The target was a killer toxin Kp4 domain-containing protein.

Target sequence: MHYALAISALLSTASALGINCRGSGFCNINNASLNDVLTQAKQLVARGQGDHFWPEHVQIACASGQYGSICAFFQNGASGTTTRAIDLIQGIIDHGCTQCGSIPTNPGNNVDSGELTVNYVQNPCCNGNCYCPV

Starting minibinder sequence: QDFHFKNAAEAIAYFKQNGMTEPAEAFEKALKAEAEQGDAYMSEQEMLKEFLKILKKILKKKQ

The two are predicted to dock like this:
């Protein structure tokens, strides 16, 4: 008996090489939206902060749900501007993620070489759906 | 209201027995999702600590 239909496990491992929807288990119960994070990041551009530079691990924008907040930030050696982060958040959304996810920042399609992530955080930069202070 | 639980299973059982079924089930779902990723973001103990912190905020708002 062959279960070639278990190919879905192979598809799960492929997501670790590129864009993925992984995150804390709290992502699944929080109901905070990636679209709300994107909206808040765009408010930074509206306030003239499109070229503001975000170091690794510094939160950029957040959305809140029932059990806390998800926030966007660069990690794995990555950094960039607000406009770069917006493009990357849009890429996570375009991939089909709704609540959390990550996208590589460098050629090679591997998050281990740098990523923008939106994930549950224990200590968000601000309360609610909000952008982080510059 | 300090909760002191040995592990997540103990906390979940306590919440279910004391009429807090919705939060208990939400926490079970979060633990399952964390375990299924293979690359756990938080340990069970870290998730328990964070969940209790969240519950304290919810209970404080009701007071």
């Amino acid at each position: 008996m062959h279960y070639a239909l278990a190919i879905s496990a192979l598809l799960s491992t492929a997501s670790a090489l590129g864009i993925n929807c992984r995150g804390s288990g709290f992502c699944n119960i929080n109901n905070a939206s990636l679209n709300d994070v994107l909206t808040q990041a765009k408010q930074l551009v509206a306030r003239g902060q499109g070229d503001h530079f975000w170091p690794e691990h510094v939160q950029i924008a957040c959305a809140s749900g029932q059990y806390g907040s998800i926030c966007a930030f660069f990690q794995n050696g990555a950094s960039g501007t607000t406009t770069r982060a917006i493009d990357l958040i849009q890429g996570i959304i375009d991939h089909g993620c709704t609540q959390c996810g990550s996208i590589p920042t460098n050629p090679g399609n591997n998050v281990d070489s740098g990523e923008l992530t939106v994930n549950y955080v224990q200590n968000p930069c601000c309360n609610g759906n909000c952008y982080c202070p510059v | 209201q300090d909760f002191h639980f040995k592990n997540a299973a103990e906390a979940i059982a306590y919440f279910k027995q004391n009429g807090m079924t919705e939060p208990a089930e939400a926490f079970e779902k979060a633990l399952k999702a964390e375990a299924e990723q293979g690359d756990a973001y938080m340990s069970e103990q870290e998730m328990l600590k964070e969940f209790l912190k969240i519950l304290k905020k919810i209970l404080k708002k009701k007071q």

None of these binders was made or tested, so all structures and outcomes are predictions.

The first design carried E34Y, which was predicted to worsen binding greatly. In the starting binder, E34 on helix 2 had hydrogen-bonded to the backbone of target G25. With tyrosine there, the binder could not be placed reliably on the target, perhaps because a bulky ring did not fit against that backbone.

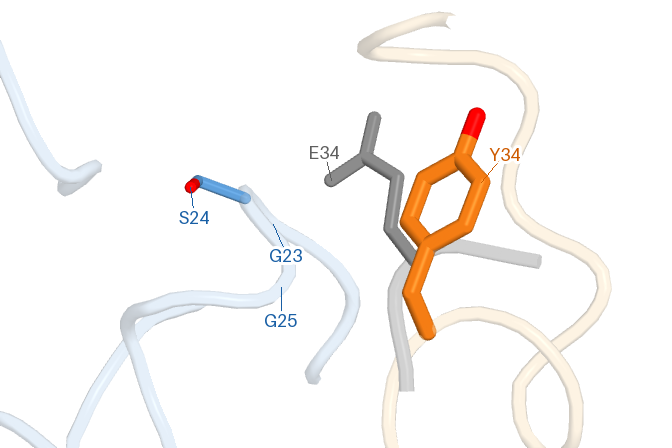
E34Y beside target G23, S24 and G25, with the old side chain in gray, the new one in orange and target residues in blue. Each close-up shows one of several predicted models, with close polar atoms joined by dashes; the text goes by what most predictions agree on, which may be fewer bonds.

In the design with Y41S and E50R, predicted recognition of the target was far poorer than at the start. The binder's loop residue 41 lost its packing against target S24. On helix 3, R50 still lay against target F26 and Y120, but traded glutamate's hydrogen bonds to Y120 and Q122 for a bond to the Q122 backbone. Either the lost ring or the reversed charge could have been responsible.

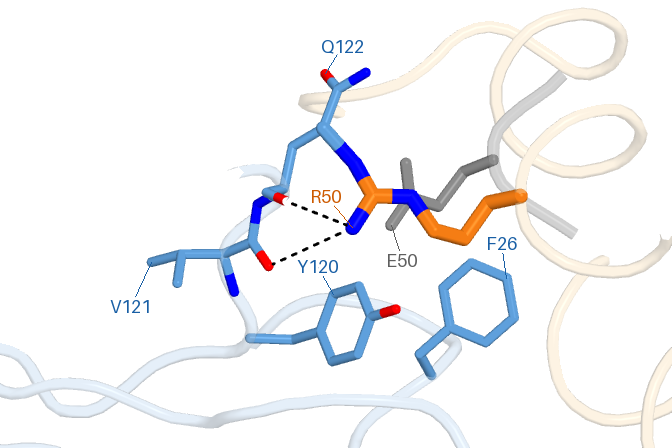
E50R with target F26, Y120, V121 and Q122.

When the starting binder was given Q37N and M47L, it was predicted to bind less strongly. On helix 2, the shorter N37 rested against target R22 and lacked glutamine's hydrogen bond to the G23 backbone. L47 on helix 3 still met target F26. Lost reach at position 37 was a plausible cause, though the changes were not separated.

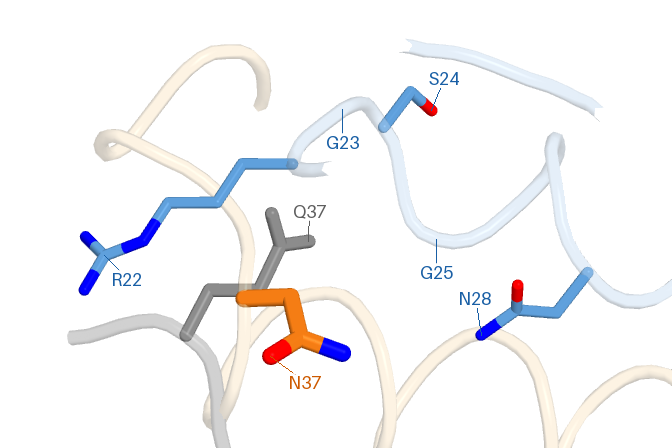
Q37N with target R22, G23, S24, G25 and N28.

Relative to the start, still the best design so far, K29F with E34W made the modelled interaction much weaker. On helix 2, K29 had lain against target I29 and E34 had bonded to the target G25 backbone. No dependable complex emerged, echoing the earlier aromatic at position 34, so the effect of K29F remained unknown.

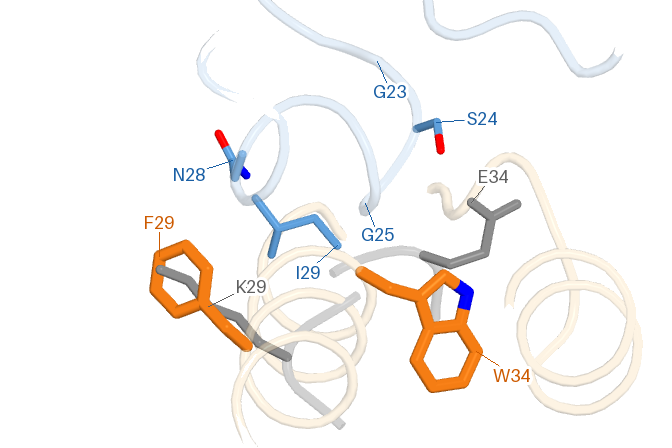
K29F and E34W with target G23, S24, G25, N28 and I29.

Next came M47V, which sharply worsened predicted binding. Valine still touched target F26, but binder A30 no longer did, and binder K53 lost its bond to the target Q122 backbone. New contacts elsewhere did not compensate. A short, branched side chain probably fitted the F26 ring less well than flexible methionine.

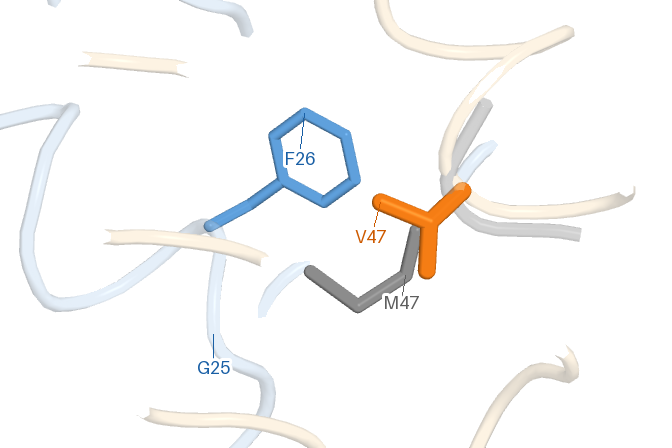
M47V with target G25 and F26.

In the K53L design, computed recognition was poorer than in the best design so far. K53 on helix 3 had hydrogen-bonded to the backbone of target Q122, whereas leucine made no lasting contact. A leucine side chain cannot donate such a bond, which likely explained the decline.

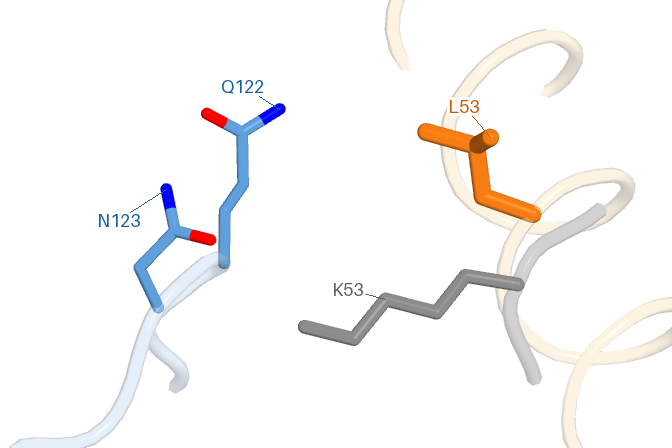
K53L with target Q122 and N123.

With A26T and M47R, the binder was expected to hold the target less tightly than the start did. T26 on helix 2 stayed against target Y67, and R47 against target F26, while binder A33 lost touch with target N28. Placing a charge in the nonpolar packing around F26 may have been costly, though threonine could also have contributed.

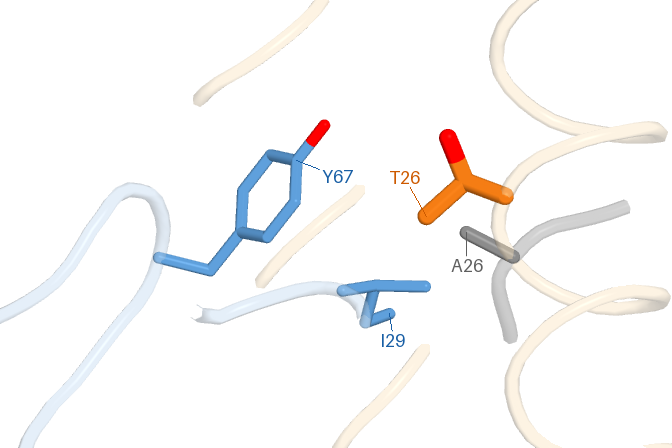
A26T with target I29 and Y67.

Compared with the start, F51D made the predicted interaction far weaker. F51 on helix 3 had sat against the rings of target F26 and Y67, and the aspartate design found no trustworthy binding position. A small, charged group was presumably a poor partner for this aromatic patch.

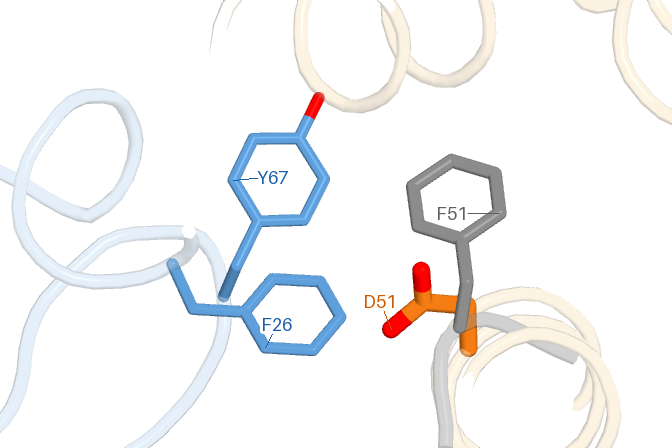
F51D, laid onto the earlier design's pose, with target F26 and Y67.

The next design paired T21V with K62L, which improved predicted binding and became the best design so far. Neither position 21 on helix 2 nor 62 on helix 3 held a stable target contact, before or after. Binder Q37 gained packing against target R22, and binder I54 replaced F51 against target F26. The more hydrophobic residues may have adjusted the helices indirectly. Both were carried forward.

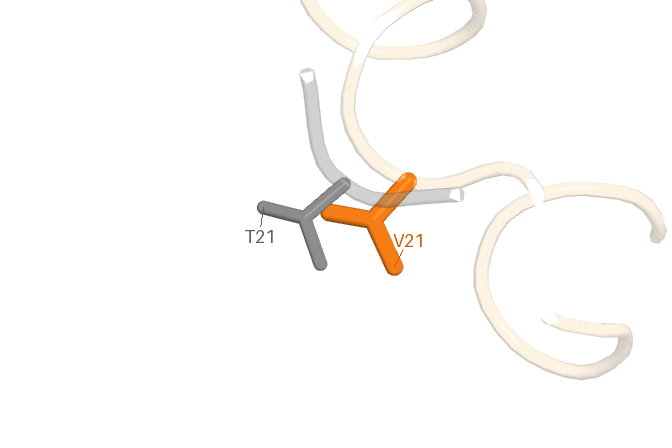
T21V, with no target residue near enough to draw.

In the design adding Y41F and E50D, predicted recognition about equalled that of the best design so far, and neither change was kept. F41 retained tyrosine's contacts with target R22 and G23 and added S24. D50 still lay against target F26, Y120 and Q122, hydrogen-bonding to Y120 and now Q122. Keeping a ring and an acid apparently preserved what mattered.

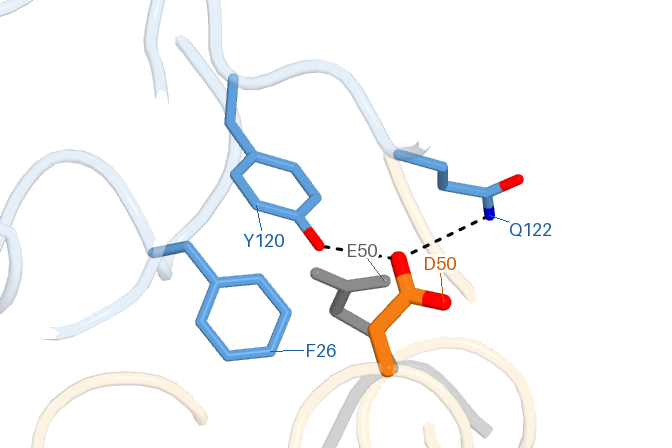
E50D with target F26, Y120 and Q122.

Given A33N and Y41N instead, the binder was predicted to bind about as strongly as the best design so far, which stayed in place. On helix 2, N33 exchanged alanine's contact with target N28 for a hydrogen bond to the G25 backbone. N41 left target R22, lay against G23 and S24, and bonded to N119. These polar contacts may have offset the missing ring.

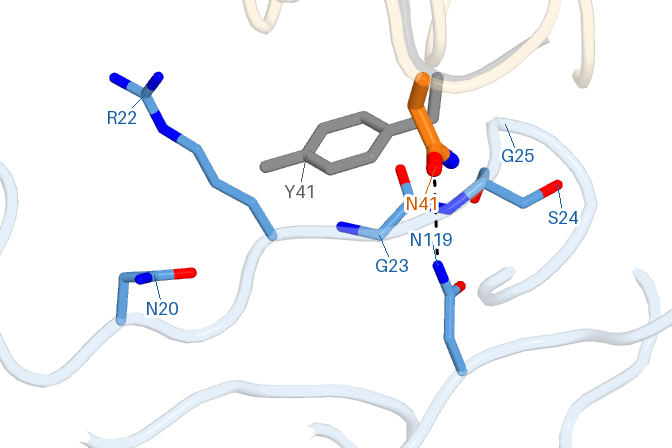
Y41N with target N20, R22, G23, S24, G25 and N119.

Relative to the best design so far, G38Q with E50L made the computed interaction much weaker. Loop position 38 only grazed target R22 either way, but binder Q37 and Y41 lost their contacts with that arginine. L50 kept glutamate's packing partners without its hydrogen bond to target Y120. The missing bond, a disturbed loop or both could have explained the drop.

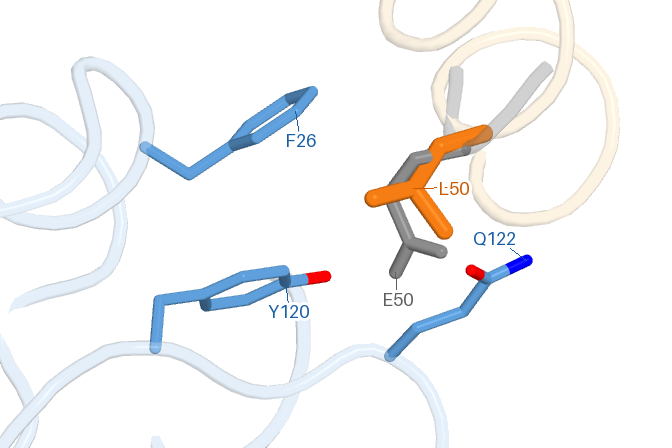
E50L with target F26, Y120 and Q122.

Then came E34D with I54T, which worsened predicted binding. D34 kept the bond to the target G25 backbone. On helix 3, T54 stayed against target Y67 and gained a bond to its backbone, but lost isoleucine's contact with target F26. Hydrophobic coverage may have been worth more than the new bond, although the shorter acid could have shared the blame.

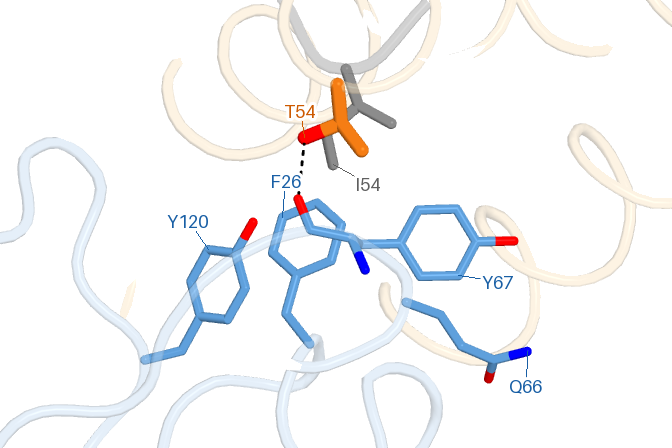
I54T with target F26, Q66, Y67 and Y120.

In the L55I design, predicted recognition was greatly improved over the best design so far, and the change was carried forward. Neither side chain at this helix 3 position engaged the target consistently. Binder A33 shifted from target N28 to G25, and binder A30 left target I29. Altered packing within the binder was possible, but the contacts did not explain so large a gain.

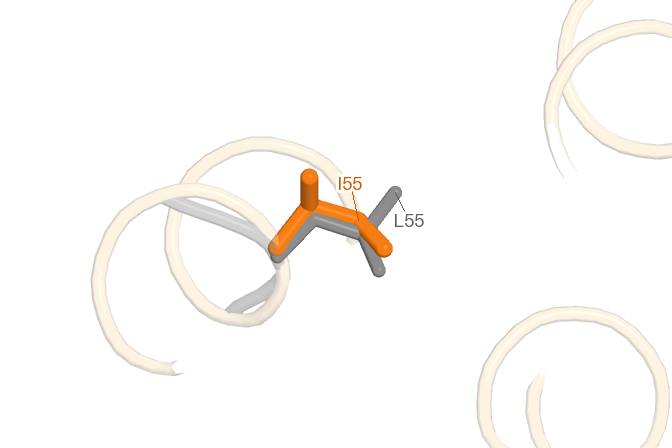
L55I, with no target residue within drawing range.

When A40K was added, the binder was expected to bind about as strongly as before, and the change was not kept. Alanine at this loop position had made no persistent contact, and lysine only brushed target L17, probably too lightly to matter.

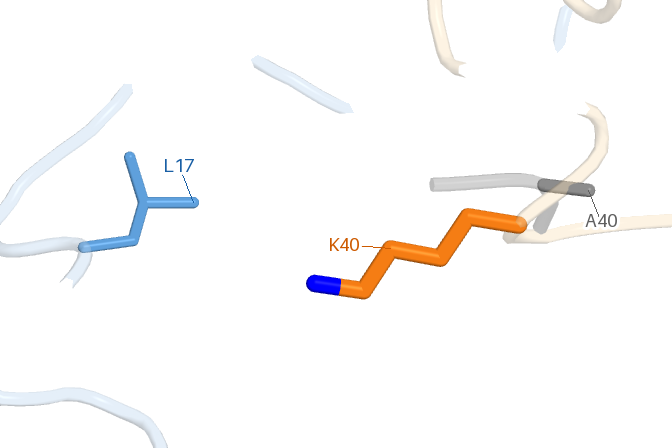
A40K with target L17.

Against the best design so far, A30G with E50Q made the modelled interaction weaker. A30 on helix 2 had nestled against target G25 and F26, whereas glycine only skimmed G25 and I29, and binder A33 also lost target G25. Q50 kept glutamate's packing and its bond to target Y120. The lost methyl group, glycine's tendency to loosen helices or the missing charge might each have contributed.

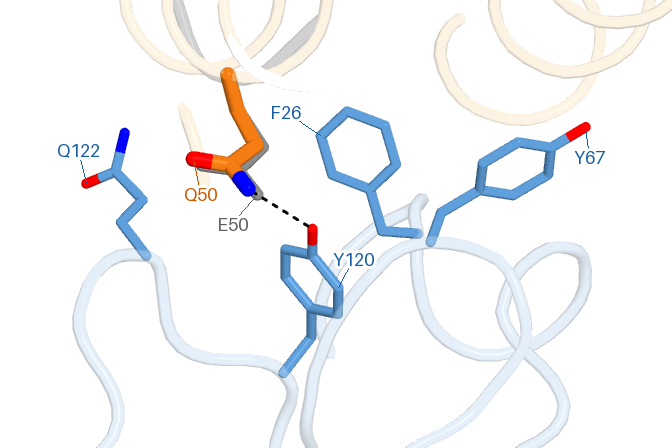
E50Q with target F26, Y67, Y120 and Q122.

Another design combined A8S with D39G, which improved predicted binding, and both were kept. Position 8 on helix 1 had no regular target contact in either form. In the loop, D39 had begun with a salt bridge to target R22 but by now scarcely reached it, and G39 held no contact. Binder A30 also lost its packing against target G25. These contacts did not account for the gain, though glycine may have relaxed the loop.

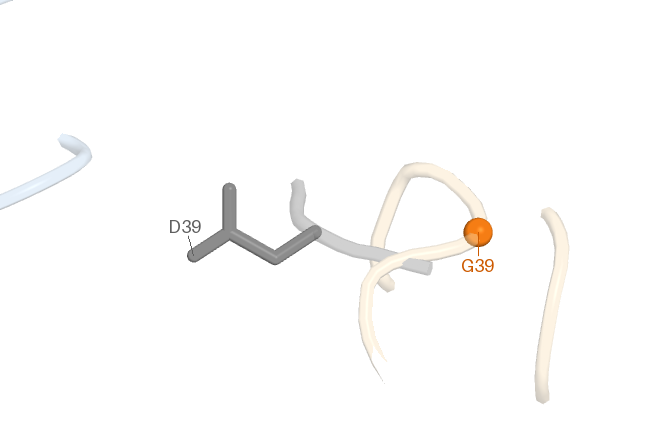
D39G, with the old binder laid onto the new pose and no target residue close enough to draw.

The best design overall carried A8S, T21V, D39G, L55I and K62L. It was predicted to bind far better than the start, with a confidently modelled interface.

Final sequence: QDFHFKNSAEAIAYFKQNGMVEPAEAFEKALKAEAEQGGAYMSEQEMLKEFLKIIKKILKKLQ

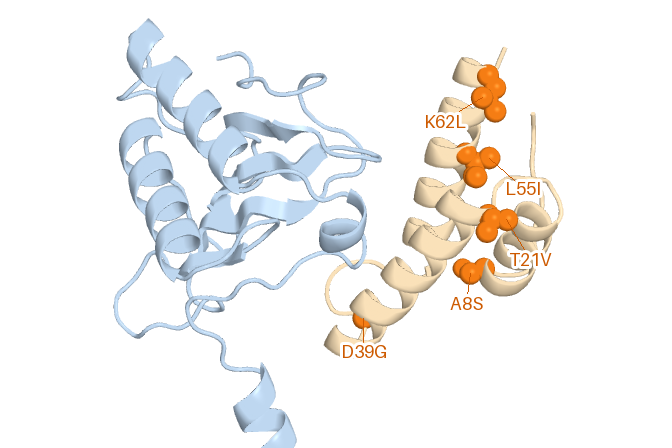
The whole final complex, with the target in pale blue, the binder in pale orange and side chains that differ from the start as orange spheres.

The predictions favored a binder that covered target F26 and Y67 with nonpolar side chains, including small A26 and A30, flexible M47 and hydrophobic I54, and that kept phenylalanine over aspartate at 51. Around this patch they favored hydrogen bonds to the target backbone, from binder E34 to G25, Q37 to G23 and K53 to Q122, along with an acid at binder position 50 bonding to target Y120. Binder position 41 appeared to accept a ring or a hydrogen-bonding asparagine. The preferences at 26, 30, 37, 41, 50 and 54 came from paired changes and were less certain.

The predictions disfavored aromatics at binder position 34, valine at 47 and leucine at 53, and more tentatively glycine at 30 or loss of the acid at 50. Every predicted gain came from leaving the main contact residues intact and changing positions with little or no direct contact with the target.